Designing a minibinder for a pentapeptide repeat-containing protein from Corynebacterium mastitidis

Target sequence: MKNIGDLPSLENARIANMTFSGKDLPELIAYYSEFRNVTFERCNLVGAGFIEAEFTNVSFLFCDLRKAAFHASNSNECDFRGSDLRGAYLGGQKEDYLHQEGVFLDETTRFDYDPSENSVRAFFPPRRTQQ

Starting binder sequence: MTEEEKQEIRESVKELKKKGFSALKKAFKNGLGSDLPDSDRITAYNQYGILISKDLSKLERILLGEDPNED

All structures and effects described here are computed, from predicted models assessed at the binding interface, and none is measured.

1. D38->E and N46->I both alter the binder's helix 2. D38 hydrogen-bonds to the backbone of target M1, while N46 hydrogen-bonds to target Y31 and the G47 backbone and rests against A69. The pair is predicted to diminish binding sharply, so the starting design remains the running best. No reliable bound arrangement emerges. Isoleucine cannot make asparagine's side-chain hydrogen bonds, but either mutation could be responsible.

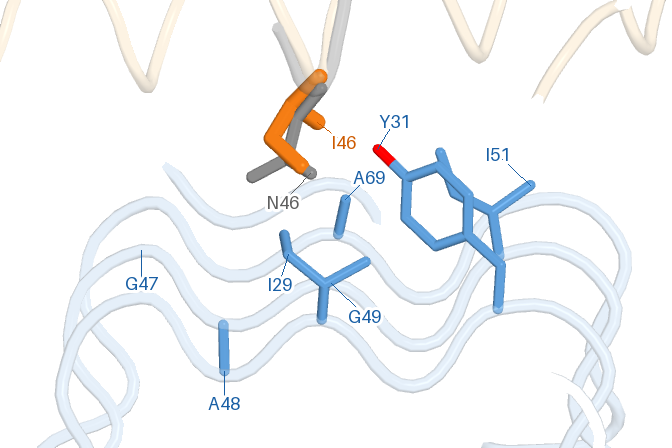
N46->I overlaid on the earlier pose near target Y31, G47 and A69, with the old side chain gray, the new one orange and target residues blue. Dashes in these pictures mark polar contacts in a single prediction; the text goes by what most predictions agree on, which may be fewer bonds.

2. L51->I changes a helix 2 residue that has no lasting contact with the target. Predicted binding is essentially unchanged, and the mutation is not kept. Isoleucine also stays clear, so the interface probably has little stake in this swap.

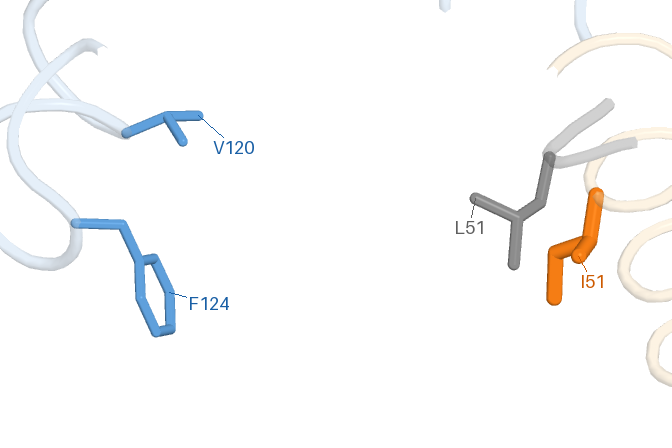
Binder L51->I with target V120 and F124.

3. N46->I now comes alone, replacing the residue that bonds to target Y31 and the G47 backbone. The result is a large predicted loss, and it is discarded. Again the binder finds no dependable placement, so this mutation suffices without D38->E. A branched hydrocarbon likely leaves both polar partners unsatisfied.

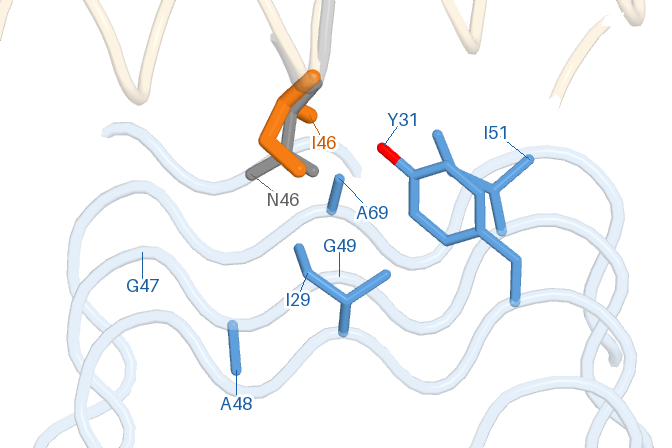
N46->I overlaid on the earlier pose among target Y31, G47 and A69.

4. F28->M replaces a helix 1 ring that lies against target I4. This is predicted to diminish binding, and F28 stays. Methionine still reaches I4, while binder K25 gains a hydrogen bond to target S9 and binder D38 loses its bond to target M1. A flexible chain may cover I4 less well than a broad, rigid ring.

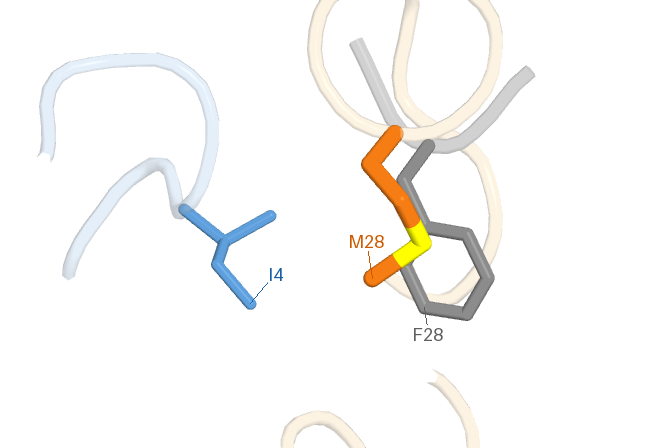
F28->M beside target I4.

5. F21->L and K25->Y are both in helix 1, where F21 touches target Y31, Y32 and E52, and K25 only grazes target S9. A predicted loss follows, and neither is kept. Leucine retains only Y31, and the new tyrosine meets target I29. Binder K29, D38 and Y45 also lose contacts with target G5, M1 and I4, respectively. Reduced coverage at position 21 is a plausible cause, though the tyrosine may contribute.

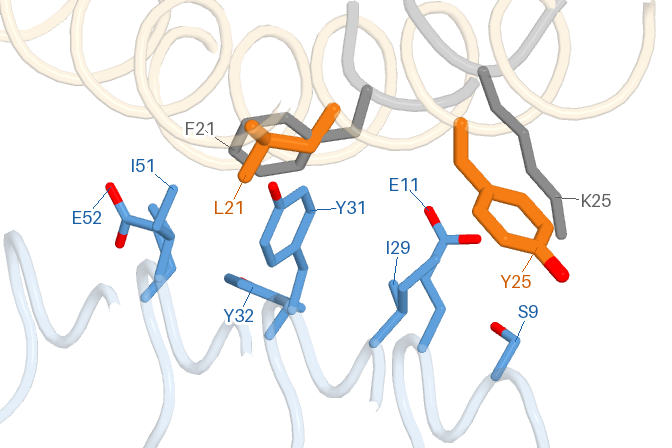
F21->L and K25->Y with target S9, I29, Y31, Y32 and E52.

6. K17->A and F28->L change two helix 1 residues, one forming a salt bridge with target E52 and the other covering target I4. Predicted binding falls steeply, and the mutant is dropped. The model cannot place the binder with confidence. Removing a charge pair while shrinking a hydrophobic contact may loosen the helix at two points, but their shares are unknown.

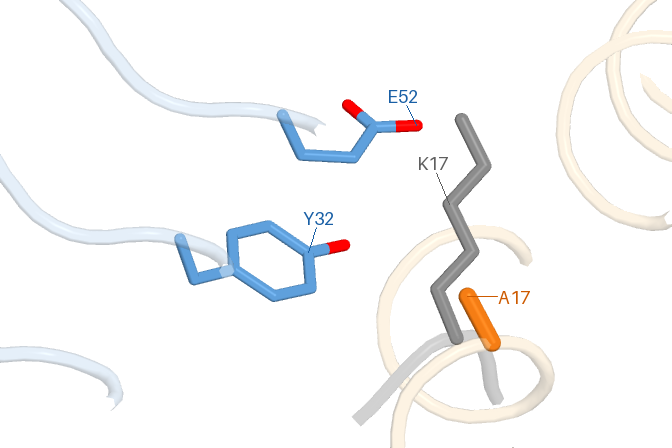
K17->A overlaid on the earlier pose near target Y32 and E52.

7. S34->A alters a binder loop residue that touches target M1. The prediction hardly moves, and S34 is retained. Alanine gives up the contact, suggesting that this touch at the target's N-terminus is worth little.

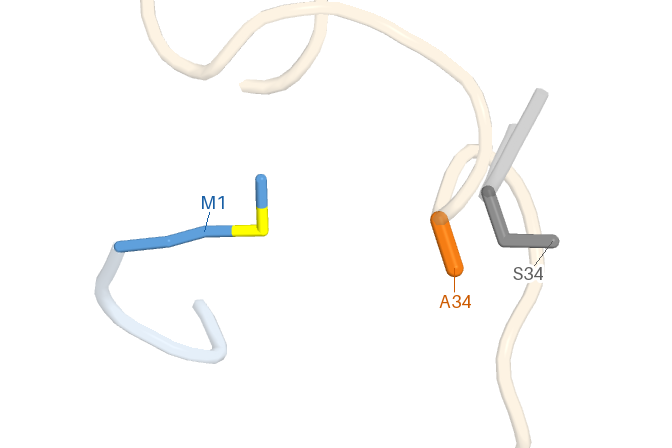
S34->A near target M1.

8. D71->L changes the binder's last residue, which only brushes target D112, Y113 and N118. It is predicted to boost binding, and this mutant becomes the running best. Leucine settles against Y113, although binder D38 loses its bond to target M1. A hydrophobic side chain probably suits the tyrosine ring better, and removing a negative charge near D112 may also help.

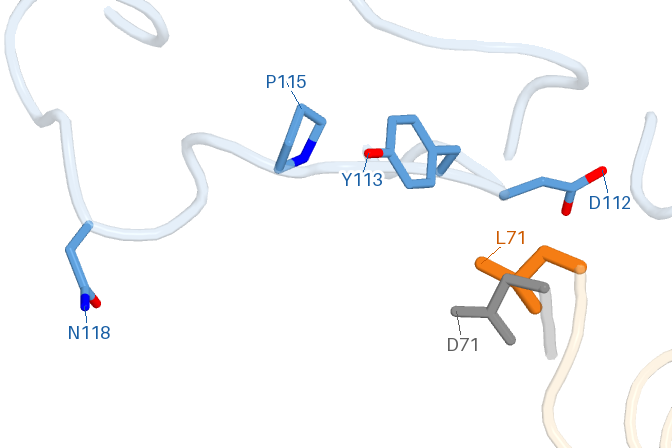
D71->L among target D112, Y113, P115 and N118.

9. A23->L and N46->H pair a helix 1 position away from the target with the helix 2 residue bonded to target Y31 and the G47 backbone. Together they give a predicted gain and join D71->L in the running best. Histidine keeps both hydrogen bonds and the contact with target A69, and now also presses against Y31. The backbone of binder S39 bonds to target K67, and binder Q47 replaces K54 as the hydrogen-bond partner of target Y89. A ring that can both bond and pack is the likely benefit, but L23, though still off the interface, could help by stabilizing its helix.

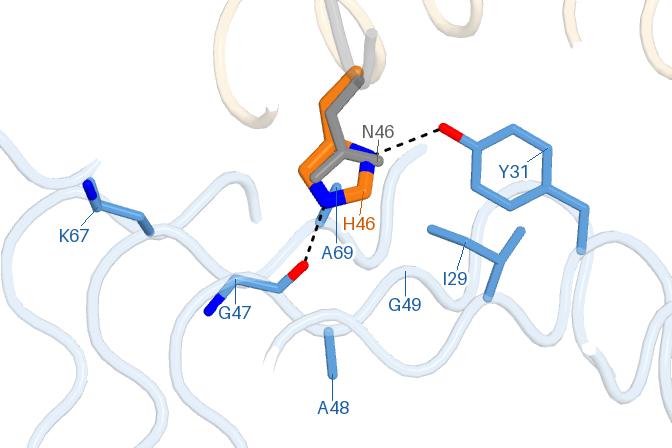
N46->H among target Y31, G47, K67 and A69.

10. K29->L and K54->N replace a helix 1 lysine touching target G5 and a helix 2 lysine touching target H71. Predicted binding holds level, and neither is adopted. Leucine still meets G5. Asparagine hydrogen-bonds to H71 while binder S53 stops doing so, an exchange that may roughly cancel.

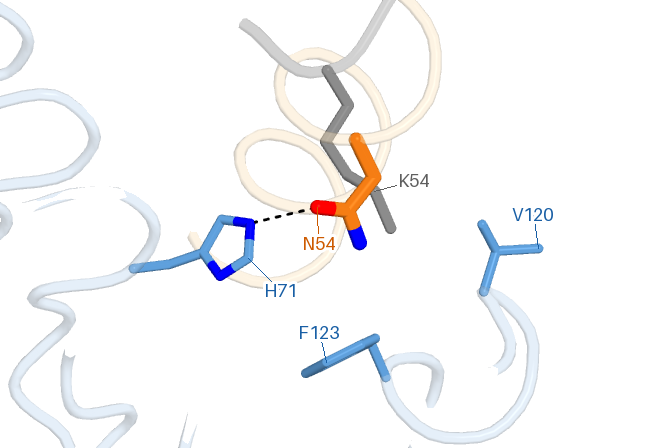
K54->N with target H71, V120 and F123.

11. K29->Y and Q47->Y put rings where the binder touches target G5 and hydrogen-bonds to target Y89. A large predicted loss rules the pair out. The binder shifts, with its Y29 bonding to target E27 and its Y47 meeting target P115. Other contacts form, including a salt bridge from binder R41 to E27, but the bond to target K67 and two contacts with target H71 disappear. The added bulk may not fit the original arrangement.

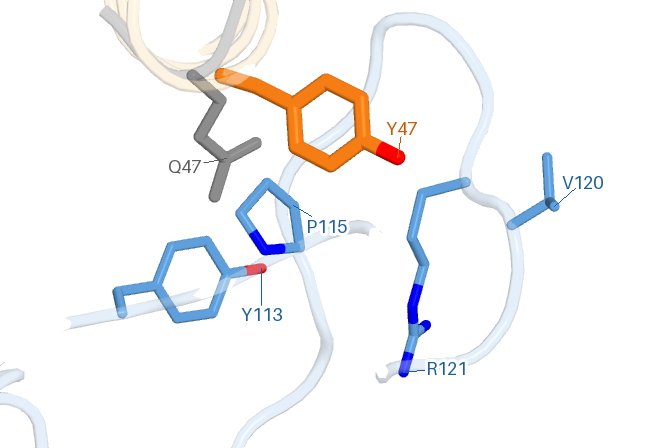
Q47->Y, with the old binder overlaid on the new pose, near target Y113, P115, V120 and R121.

12. K18->I and K29->T change helix 1 lysines that lie against target Y32 and G5, respectively. There is no clear predicted change, and the running best stands. Isoleucine preserves the Y32 contact, while threonine scarcely reaches G5. Position 18 may need only some hydrocarbon beside the ring.

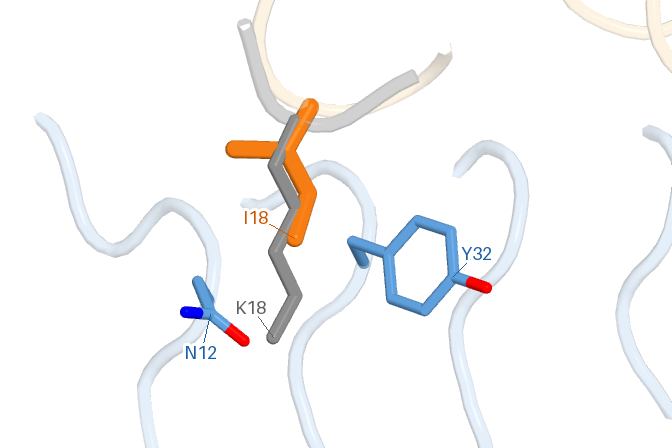
K18->I beside target N12 and Y32.

13. F21->R replaces the ring that touches target Y31, Y32, I51 and E52 in the running best. This is predicted to diminish binding greatly, so F21 stays. Arginine keeps the two tyrosines but loses I51 and E52, forming no salt bridge despite its charge. The bond to target Y89 passes from binder Q47 to K54. This largely hydrophobic patch appears to prefer a nonpolar ring.

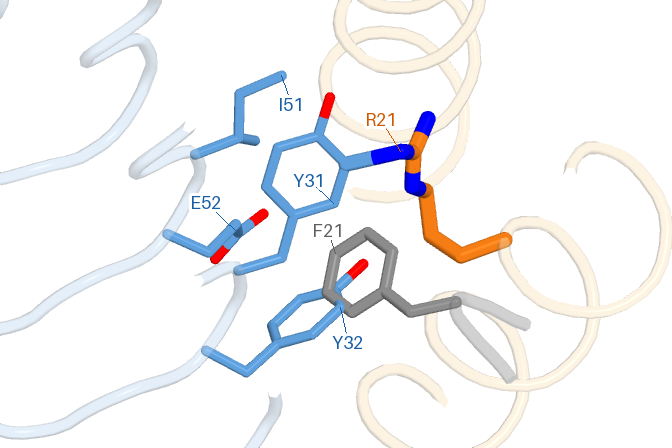
F21->R among target Y31, Y32, I51 and E52.

14. Q47->N shortens the helix 2 side chain bonded to target Y89. The effect on predicted binding is negligible, and Q47 remains. Asparagine falls out of contact, but binder K54 takes over the bond, which may explain the tolerance.

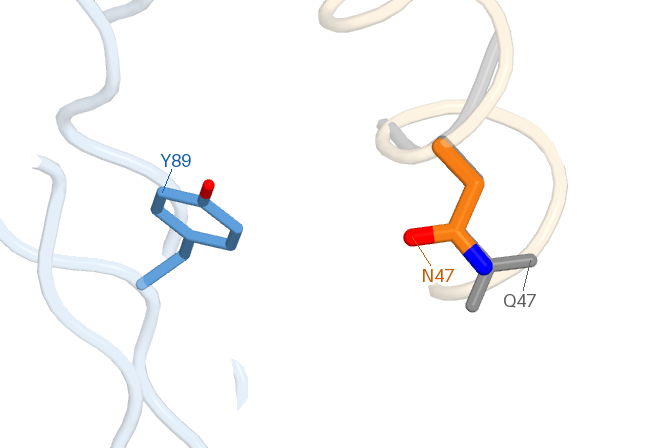
Q47->N near target Y89.

15. K29->E reverses the charge of the binder residue resting on target G5. Binding is predicted to stay much the same, and the mutation is left out. Glutamate keeps the contact, so charge seems unimportant here.

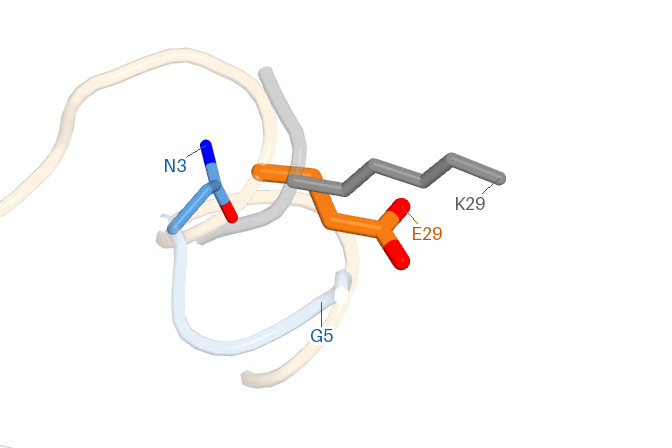
K29->E beside target N3 and G5.

16. H46->F and L71->Q replace the binder's hydrogen-bonding partner for target Y31 and G47 and its hydrophobic contact with target Y113. The predicted loss is large, and both are rejected. No trustworthy complex results. Phenylalanine offers a ring without polar atoms, so it may share isoleucine's problem at position 46, though L71->Q could add to the cost.

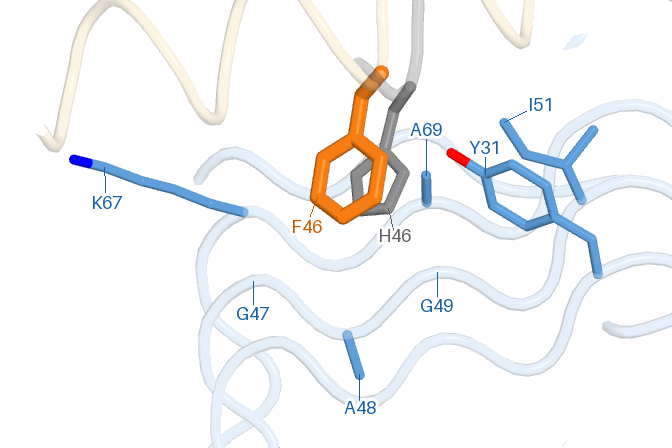
H46->F among target Y31, G47, I51 and A69.

17. R41->P and S53->A alter helix 2, where R41 hydrogen-bonds to the backbone of target K2, and S53 to target E52 and H71. The mutant is predicted to diminish binding and is set aside. Proline meets target I4, while alanine only skims its neighbors. Among other rearrangements, binder D40 gains a salt bridge to target K67 and binder F21 loses target Y32. Both the missing hydrogen bonds and proline's tendency to distort helices could matter.

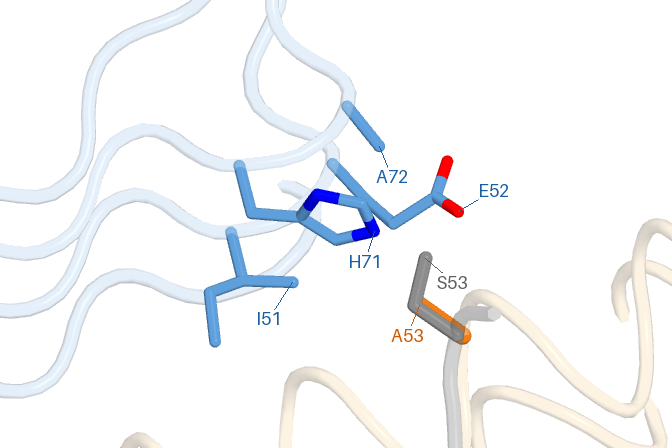
S53->A near target I51, E52, H71 and A72.

18. F21->Y and S53->A change the binder ring on the target's Y31, Y32, I51 and E52 patch and the serine bonded to target E52 and H71. The outcome is a predicted loss, leaving the running best in place. Tyrosine bonds to E52 but loses I51, alanine makes neither of serine's bonds, and binder Q47 releases target Y89. Both mutants containing S53->A fare worse, which suggests the serine matters, though neither isolates it.

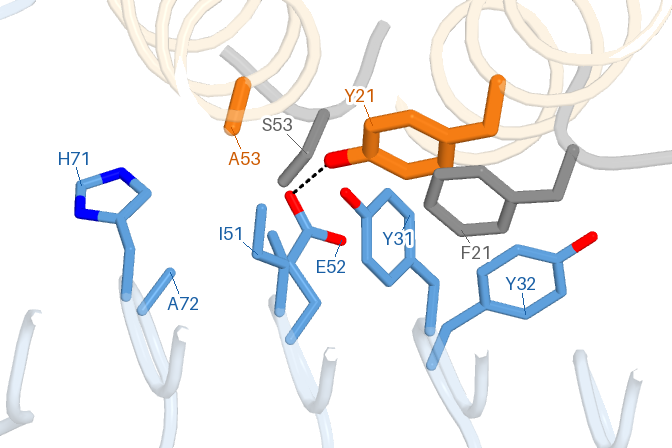
F21->Y and S53->A with target Y31, Y32, I51, E52 and H71.

19. F21->K and K54->F exchange the binder residue types at the target's Y31/Y32 patch and beside target H71. Predicted binding drops heavily, and the mutant is not kept. Lysine touches both tyrosines and bonds to Y32 but, like arginine, loses I51 and E52. Phenylalanine meets target P115 instead of H71. Despite new contacts elsewhere, binder S53 loses its bond to H71 and binder L71 leaves target Y113. A charge at position 21 again seems unsuitable, although K54->F may share the blame.

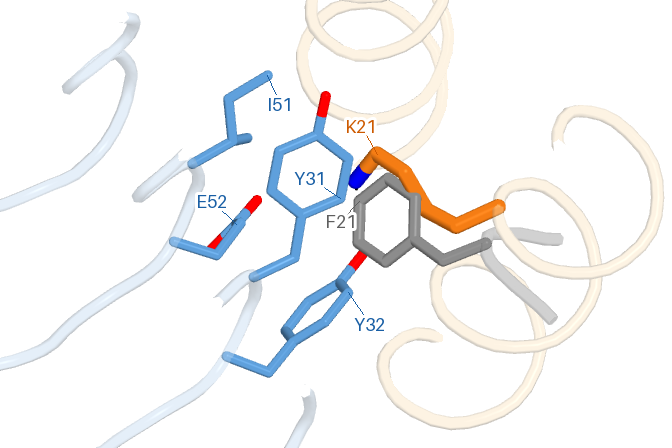
F21->K among target Y31, Y32, I51 and E52.

The overall best is mutant 9, which carries A23->L, N46->H and D71->L. It has a confidently modelled interface and a large predicted gain over the start.

Final binder sequence: MTEEEKQEIRESVKELKKKGFSLLKKAFKNGLGSDLPDSDRITAYHQYGILISKDLSKLERILLGEDPNEL

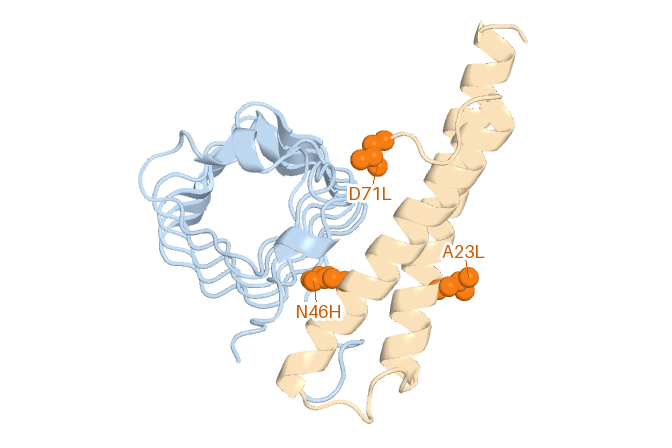
The final complex, with the target pale blue, the binder pale orange and side chains that differ from the start as orange spheres.

The predictions favor a binder that engages target Y31 with both hydrogen bonds and hydrophobic packing. Binder position 46 should bond to Y31 and the target's G47 backbone, as asparagine and histidine do, with histidine present in the best design. Position 21 favors phenylalanine across target Y31, Y32, I51 and E52. Phenylalanine at 28 suits target I4, and leucine at 71 suits target Y113.

More tentatively, the predictions favor keeping binder K17 and S53 as polar partners for target E52, with S53 also bonding to H71. Target Y89 accepts a bond from either binder Q47 or K54. Binder I42, Y45 and I50 add hydrophobic contacts but are untested, while positions 18, 29, 34 and 51 tolerate at least some substitutions.

The changes to avoid are nonpolar side chains at 46, positive charge at 21 and smaller or more flexible residues at 28. Large rings added at 47 or 54 also warrant caution, since each appears in a double mutant that makes new contacts, gives up established ones and suffers a large predicted loss.